Q: The target is an anti-sigma factor antagonist from Nocardia: MNNRPDETRSPAADDPAADLCRRLDAVSESAGQVIVLHARGEIDAYTLPRWRSLLESAVPESAEGGHLVVDLDEVTFLSVRAVMVLTDLAQHLDRRGIGMHLADGRAATTIARVIDLAGMTEWISIHRDVATALAATAGPRSDT

The starting nanobody, numbered sequentially along its chain, is: EVQLVESGGGLVQAGGSLRLSCVASGIDISDDELAWYRQPPGNERDWVATIYEEYTLYADSVKGRFTVSRDNAKNTLYLQMNSLEPEDTATYYCWDEETSIWGQGTLVTVSS

Modelled complex:
């Protein structure tokens, strides 16, 4: 998963802010009350402040109801600590009526195990890809 | 100054056991997220096991055979490897998430 020893690292000493952006970035898109955050890179203690910032920016403070889909398909490393940030956010979003979904076909079993062990399966839905996550947001309560 | 040093690797017959140690110096790894990775010859580094707080997590290929643990008093991470298979042959690395520091690795060779 992570090959940091003996790898040439990015030039962090030259510009730490640019190095953080190379290590972890995300783009968001929205359709109706669904926001999809597409993350890429590595999420660990070094990038954790950026992870928090990207998550906070994805969902406006005024937003109520709807869904957040976090697409992890291009994330090459996700620490347990970083998953715990997602669990904290999921609880806050739930109080605003916003459901959290994760999409990750590679590490779904690892992430699912962390979420299960943390007792968070009621708060976070895990899917193999974004398409499956979006299907789950398609109004299950009104589309019976 | 800040180092993770693995030890305990070696040559072992299939079905055997080894215990790997990773001793940290220059930092206190108590309460850190810690992990073991392995790099089989000619292949990419694969995740093996992680320990963080009360959570222990294992790759499917090692679940039930390997146990990760730590001794905070000794500033040491352990990997107990049982029922070893030739496919477990690799250089094993410890990793500290808090500092992003890797050890230099210890070689485990499992012969048939």
């Amino acid at each position: 998963m992570n090959n940091r020893p003996d790898e040439t690292r990015s030039p962090a000493a030259d510009d730490p802010a640019a190095d953080l952006c190379r290590r972890l970035d995300a783009v968001s898109e929205s359709a109706g009350q669904v926001i999809v955050l597409h993350a890429r890179g590595e999420i660990d203690a070094y990038t954790l402040p950026r992870w928090r910032s990207l998550l906070e920016s994805a969902v406006p403070e005024s937003a109520e109801g709807g869904h957040l889909v976090v697409d992890l398909d291009e994330v090459t490393f996700l620490s347990v600590r970083a998953v715990m940030v997602l669990t904290d956010l999921a609880q806050h979003l739930d109080r605003r009526g916003i459901g959290m979904h994760l999409a990750d076909g590679r590490a779904a079993t690892t992430i699912a195990r962390v979420i299960d062990l943390a007792g968070m399966t009621e708060w976070i839905s895990i899917h193999r890809d974004v398409a499956t996550a979006l299907a789950a947001t398609a109004g299950p309560r009104s589309d019976t | 100054e800040v180092q993770l040093v693995e030890s305990g690797g070696g040559l072992v017959q299939a079905g055997g056991s080894l215990r790997l140690s990773c001793v940290a110096s220059g930092i206190d790894i108590s309460d850190d997220e810690l992990a073991w990775y392995r790099q089989p010859p000619g292949n990419e580094r694969d995740w093996v096991a992680t320990i963080y707080e009360e959570y222990t997590l294992y790759a499917d290929s090692v679940k039930g055979r390997f146990t990760v643990s730590r001794d905070n008093a000794k500033n040491t991470l352990y990997l107990q490897m049982n029922s070893l298979e030739p496919e477990d042959t690799a250089t094993y690395y410890c990793w500290d998430e808090e500092t992003s520091i890797w050890g230099q690795g210890t070689l485990v060779t499992v012969s048939s």

A: All structures and binding effects here come from computation, not measurement.

Q: The binder's Tyr52 in CDR2 packs on target Val80 and Arg81, Thr56 grazes target Leu117, and Ser100 in CDR3 hydrogen-bonds to target Arg4. Is binding predicted to improve with Y52G+T56I+S100T?

A: No, it looks far worse. Gly52 and Ile56 make no lasting contact, and Thr100 rests on target Asp44. The binder shifts, and its Glu33 and Tyr55 lose contacts. Glycine probably leaves a gap over Val80, though no swap is isolated.

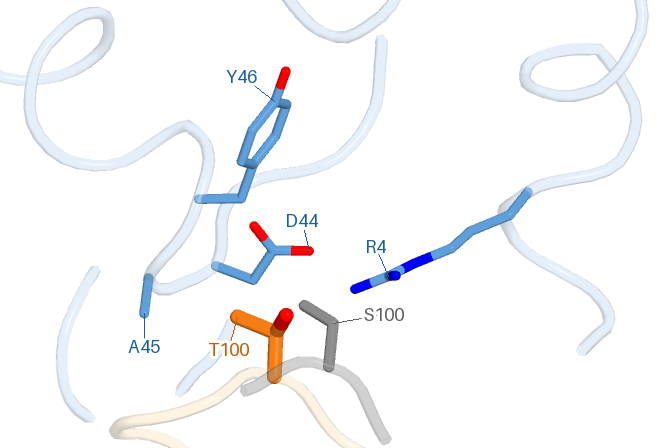
S100T near target Arg4 and Asp44, with the old side chain gray, the new one orange and target residues blue. Here and below, any dashes link polar atoms that lie close in one sampled model; some don't hold up in repeat predictions, and the text doesn't count them.

Q: Glu97 in CDR3 packs on target Asp44, Ala45 and Ser79, hydrogen-bonds to Ser79 and the Ala45 backbone, and salt-bridges to Arg81. Would you expect E97H to help engagement?

A: No, it should hinder it severely. No reliable binding arrangement emerges. Histidine lacks the negative charge that pairs with Arg81, which may matter in this setting.

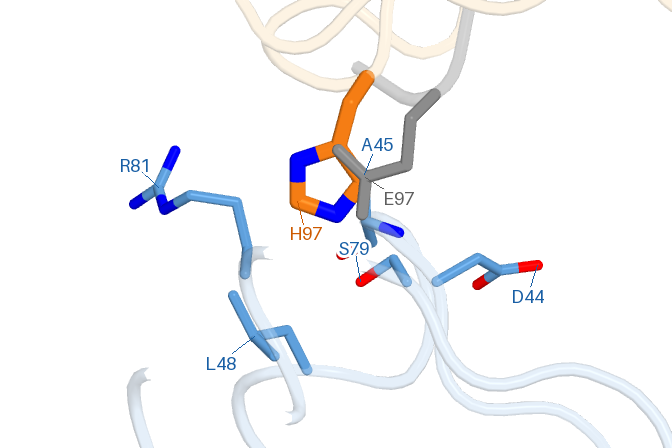
E97H beside target Asp44, Ala45, Ser79 and Arg81.

Q: Would you expect Y52M+W95M+E97M to loosen the hold? Besides binder Tyr52 and Glu97, it replaces Trp95 in CDR3, which lies against target Phe77.

A: Yes, the predicted hold is much looser, with no dependable placement. Flexible methionines may substitute poorly for aromatic rings and a hydrogen-bonding carboxylate, but their effects cannot be separated.

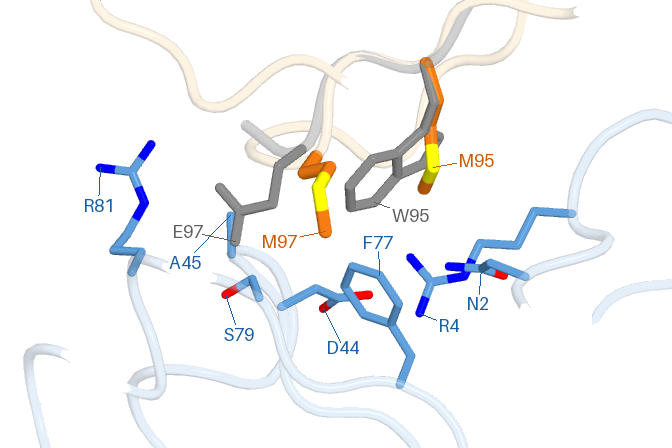
E97M and W95M overlaid on the earlier pose, near target Phe77, Ser79 and Arg81.

Q: Leu57 in CDR2 packs on target Arg113 and Val114, while binder Ser100 bonds to target Arg4. Is L57I+S100N worth synthesizing for tighter binding?

A: Likely yes. Predicted binding improves, so this becomes the template, the design that further swaps build on. Ile57 packs on Val114, Asn100 meets target Arg9, and framework Trp47 reaches target Met1, although binder Glu97 now sits near the like-charged target Asp44. Isoleucine's branching may suit the helix surface, but either swap could be responsible.

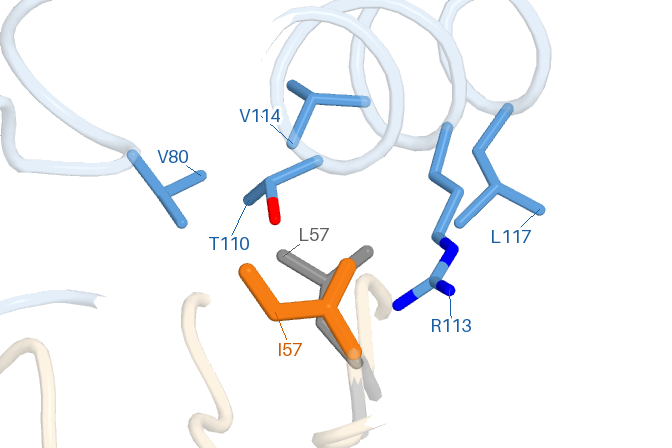
L57I beside target Arg113 and Val114.

Q: Tyr55 in CDR2 covers target Met84, Leu117 and Ala118. Does Y55E bind better in the predictions?

A: No, far worse, and the complex becomes uncertain. This patch is nonpolar, so burying a charge there is probably costly.

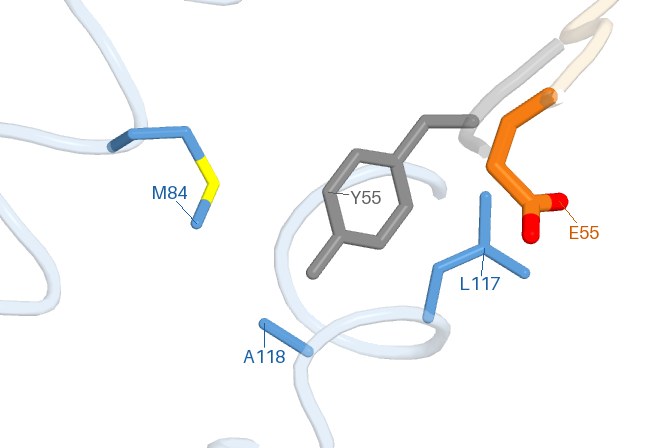
Y55E near target Met84, Leu117 and Ala118.

Q: Glu33 in CDR1 packs on target Ser79 and Val80 and hydrogen-bonds to the Val80 and Arg81 backbone. Binder Ile57 touches target Val114, and Tyr58 brushes target Arg113. Should E33D+I57L+Y58H help engagement?

A: No, it is expected to hinder it greatly, leaving no convincing fit. The shorter aspartate may not reach the backbone, though the other swaps could contribute.

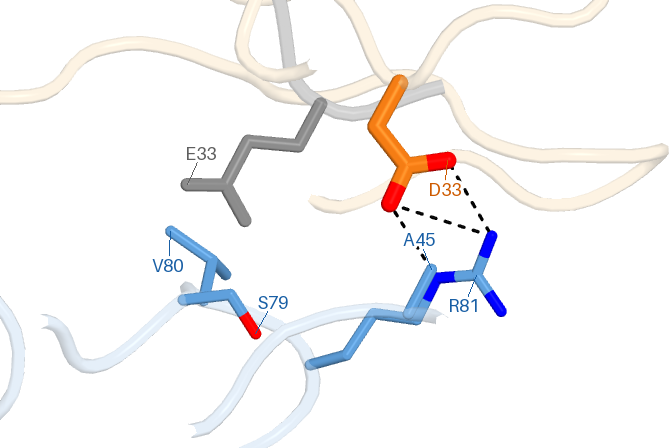
E33D beside target Ser79, Val80 and Arg81.

Q: Would you expect Y58M alone, at that glancing CDR2 contact with target Arg113, to loosen the hold?

A: No, the predicted hold is about the same, and the template stays. Met58 has no persistent contact, and binder Trp47 leaves target Met1. Both contacts seem peripheral.

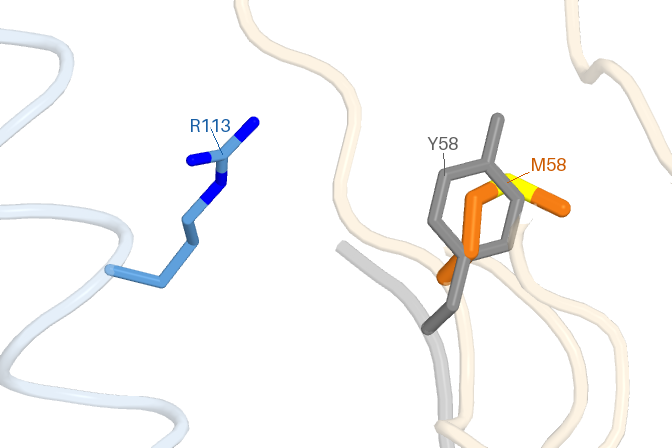
Y58M near target Arg113.

Q: Is E33L worth making? It replaces the binder glutamate that bonds to the target backbone at Val80 and Arg81.

A: No, predicted binding is much worse, without a trustworthy pose. Leucine's side chain cannot accept hydrogen bonds, so it probably leaves the backbone NH groups at the start of that helix unsatisfied.

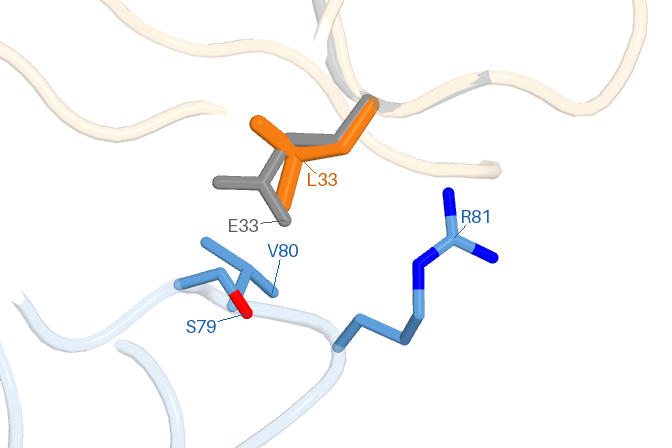
E33L overlaid on the template's pose, near target Ser79, Val80 and Arg81.

Q: In the template, Tyr52 packs on target Val80, Arg81 and Met84. Is Y52L predicted to bind better?

A: Yes, better, and it becomes the template. Leu52 keeps the same partners. The backbone of binder Asp31 gains a hydrogen bond to Arg81, while binder Glu97 reaches target Phe77 and loses its Arg81 salt bridge. A compact nonpolar side chain may let the neighboring loops settle more snugly.

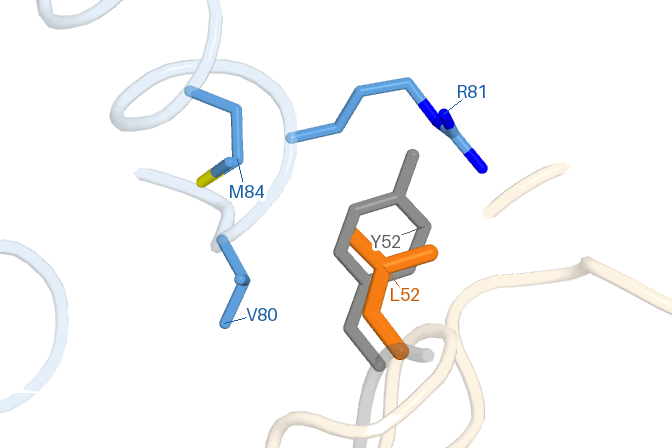
Y52L against target Val80, Arg81 and Met84.

Q: Would you expect L52E+E97R+E98D to help engagement? Binder Leu52 has those helix contacts, Glu97 lies on target Asp44, Ala45, Phe77 and Ser79, and Glu98 in CDR3 salt-bridges to target Arg81.

A: No, it should hinder it badly, and no credible complex forms. Glu52 would put charge against Val80 and Met84, and Arg97 could repel Arg81. Either might explain it.

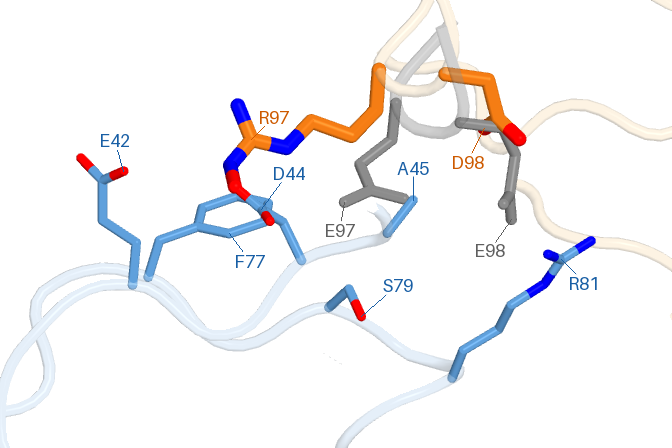
E97R and E98D near target Asp44, Ser79 and Arg81.

Q: Binder Leu52 sits on target Val80, Arg81 and Met84, Trp95 sits on target Phe77, and Asn100 has no stable partner in this template. Should L52Q+W95V+N100E loosen the hold?

A: Yes, greatly, by prediction, and the placement is unresolved. Glutamine is polar and valine much smaller than tryptophan, so lost hydrophobic packing is a plausible cause.

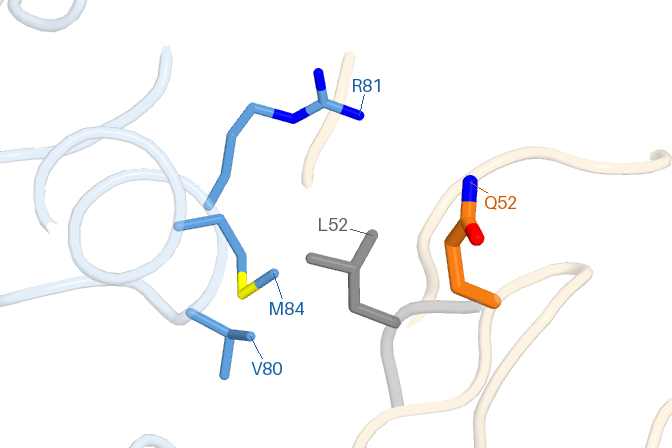
L52Q beside target Val80, Arg81 and Met84.

Q: Is L52W+T56K+I57M worth synthesizing? Along with binder Leu52 on the helix, it replaces Thr56, which skims target Leu117, and Ile57, which packs on target Val80 and Val114.

A: No, it probably binds far worse. Trp52 retains only Val80, Lys56 finds no steady partner, and Met57 adds target Thr110. Binder Glu97 regains the Arg81 salt bridge but leaves Phe77, and binder Tyr55 leaves Met84. Tryptophan may be too bulky, though it is not tested alone.

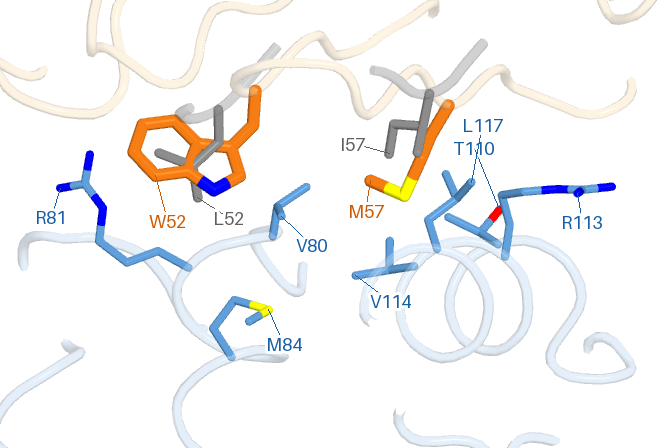
I57M and L52W near target Val80, Met84, Thr110 and Val114.

Q: Does predicted binding improve with Y55P, replacing the binder ring that covers target Met84, Leu117 and Ala118?

A: No, it is far worse, with no well-defined pose. Proline probably covers too little of the patch and may distort CDR2.

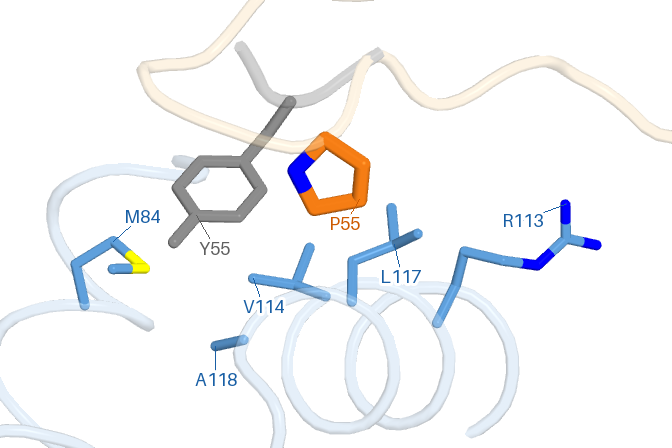
Y55P overlaid on the template's pose, near target Met84, Leu117 and Ala118.

Q: Would you expect Y55E+I57L to help engagement? Binder Tyr55 covers that same patch, and Ile57 touches target Val80 and Val114.

A: No, it should hinder it sharply, and the binder finds no reliable position. Y55E is already damaging alone, so this says little about Leu57.

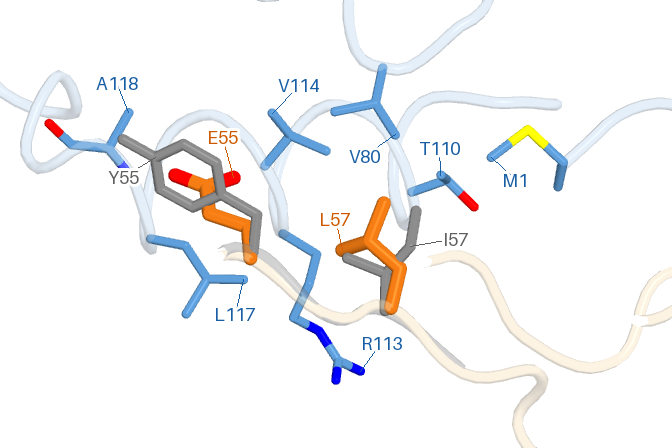
I57L and Y55E overlaid on the template's pose, near target Val80, Val114 and Leu117.

Q: Binder Glu33 holds the target's Val80 and Arg81 backbone, while Asn100 lacks a regular contact. Would E33D+N100L loosen the hold?

A: Yes, the modelled hold is far looser. Asp33 trades the backbone bonds for an Arg81 salt bridge, and Leu100 packs on target Asp44 and Tyr46. The binder shifts, bringing its Trp47 onto target Val80, Thr110 and Arg113, while its Leu52 leaves Val80 and Arg81. The backbone bonds probably help set the orientation, though Leu100 may also pull it askew.

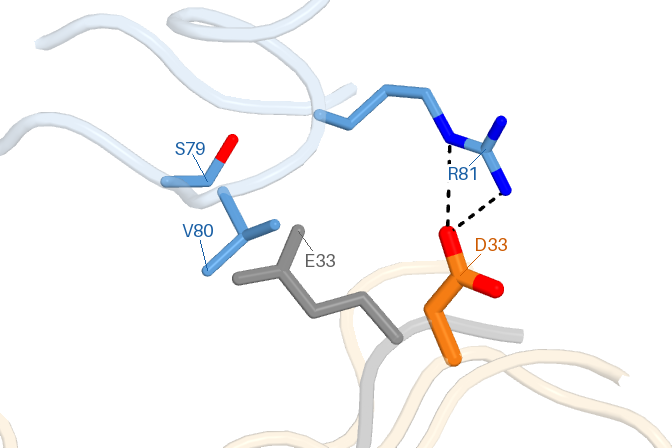
E33D near target Ser79, Val80 and Arg81.

Q: Binder Tyr55 covers target Met84, Leu117 and Ala118. Glu97 lies on target Ala45, Phe77, Ser79 and the like-charged Asp44, and Glu98 pairs with target Arg81. Is Y55I+E97H+E98D worth synthesizing?

A: Likely yes. Predicted binding improves, making this the template. The pose shifts, and Ile55 packs on target Val80, Met84, Val114 and Leu117. His97 keeps the glutamate's packing and its bond to the Ala45 backbone, and its own backbone bonds to target Arg9. Asp98 packs on Arg81 and keeps the salt bridge.

Isoleucine may nestle better between the helices, and histidine removes the repulsion with Asp44. E97H alone is harmful in the starting design, but here Glu97 has already lost its salt bridge and the neighbors differ. No single swap can take the credit.

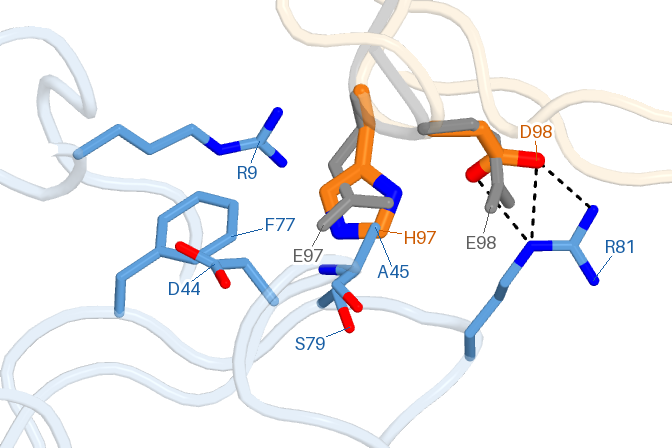
E97H and E98D near target Arg9, Asp44, Ala45, Phe77 and Arg81.

Q: Which design is best overall?

A: The one carrying Y52L+Y55I+L57I+E97H+E98D+S100N, which has a confidently modelled interface and is predicted to bind far better than the start: EVQLVESGGGLVQAGGSLRLSCVASGIDISDDELAWYRQPPGNERDWVATILEEITIYADSVKGRFTVSRDNAKNTLYLQMNSLEPEDTATYYCWDHDTNIWGQGTLVTVSS

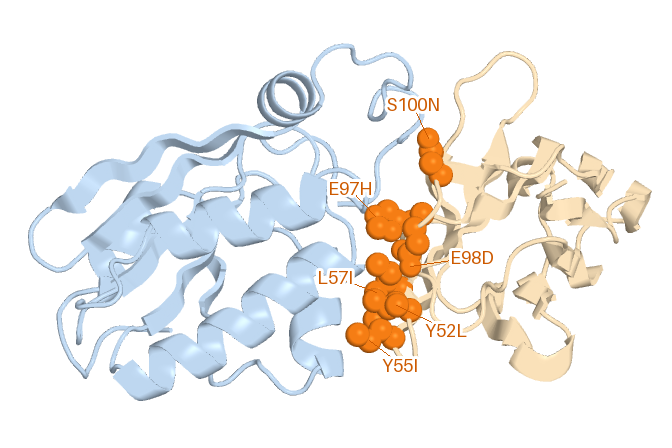
The final complex, with the target pale blue, the binder pale orange and side chains changed from the start as orange spheres.

Q: What does this target want from a binder?

A: The predictions favor compact, branched hydrophobic residues in CDR2, with Leu52, Ile55 and Ile57 covering the target's helical surface around Val80, Met84, Val114 and Leu117. They also favor binder Glu33, which can reach the Val80 and Arg81 backbone.

In CDR3, the favored arrangement has Trp95 on target Phe77, an acidic residue at 98 for target Arg81, and a hydrogen-bonding side chain at 97 for the Ala45 backbone, glutamate or histidine depending on its neighbors. Binder position 58 appears to matter little.

The predictions argue against charge or proline at binder position 55 and leucine at 33. Less certainly, since these appear only in combinations, they disfavor aspartate at 33, smaller residues at 95, and glycine, tryptophan, glutamate or glutamine at 52.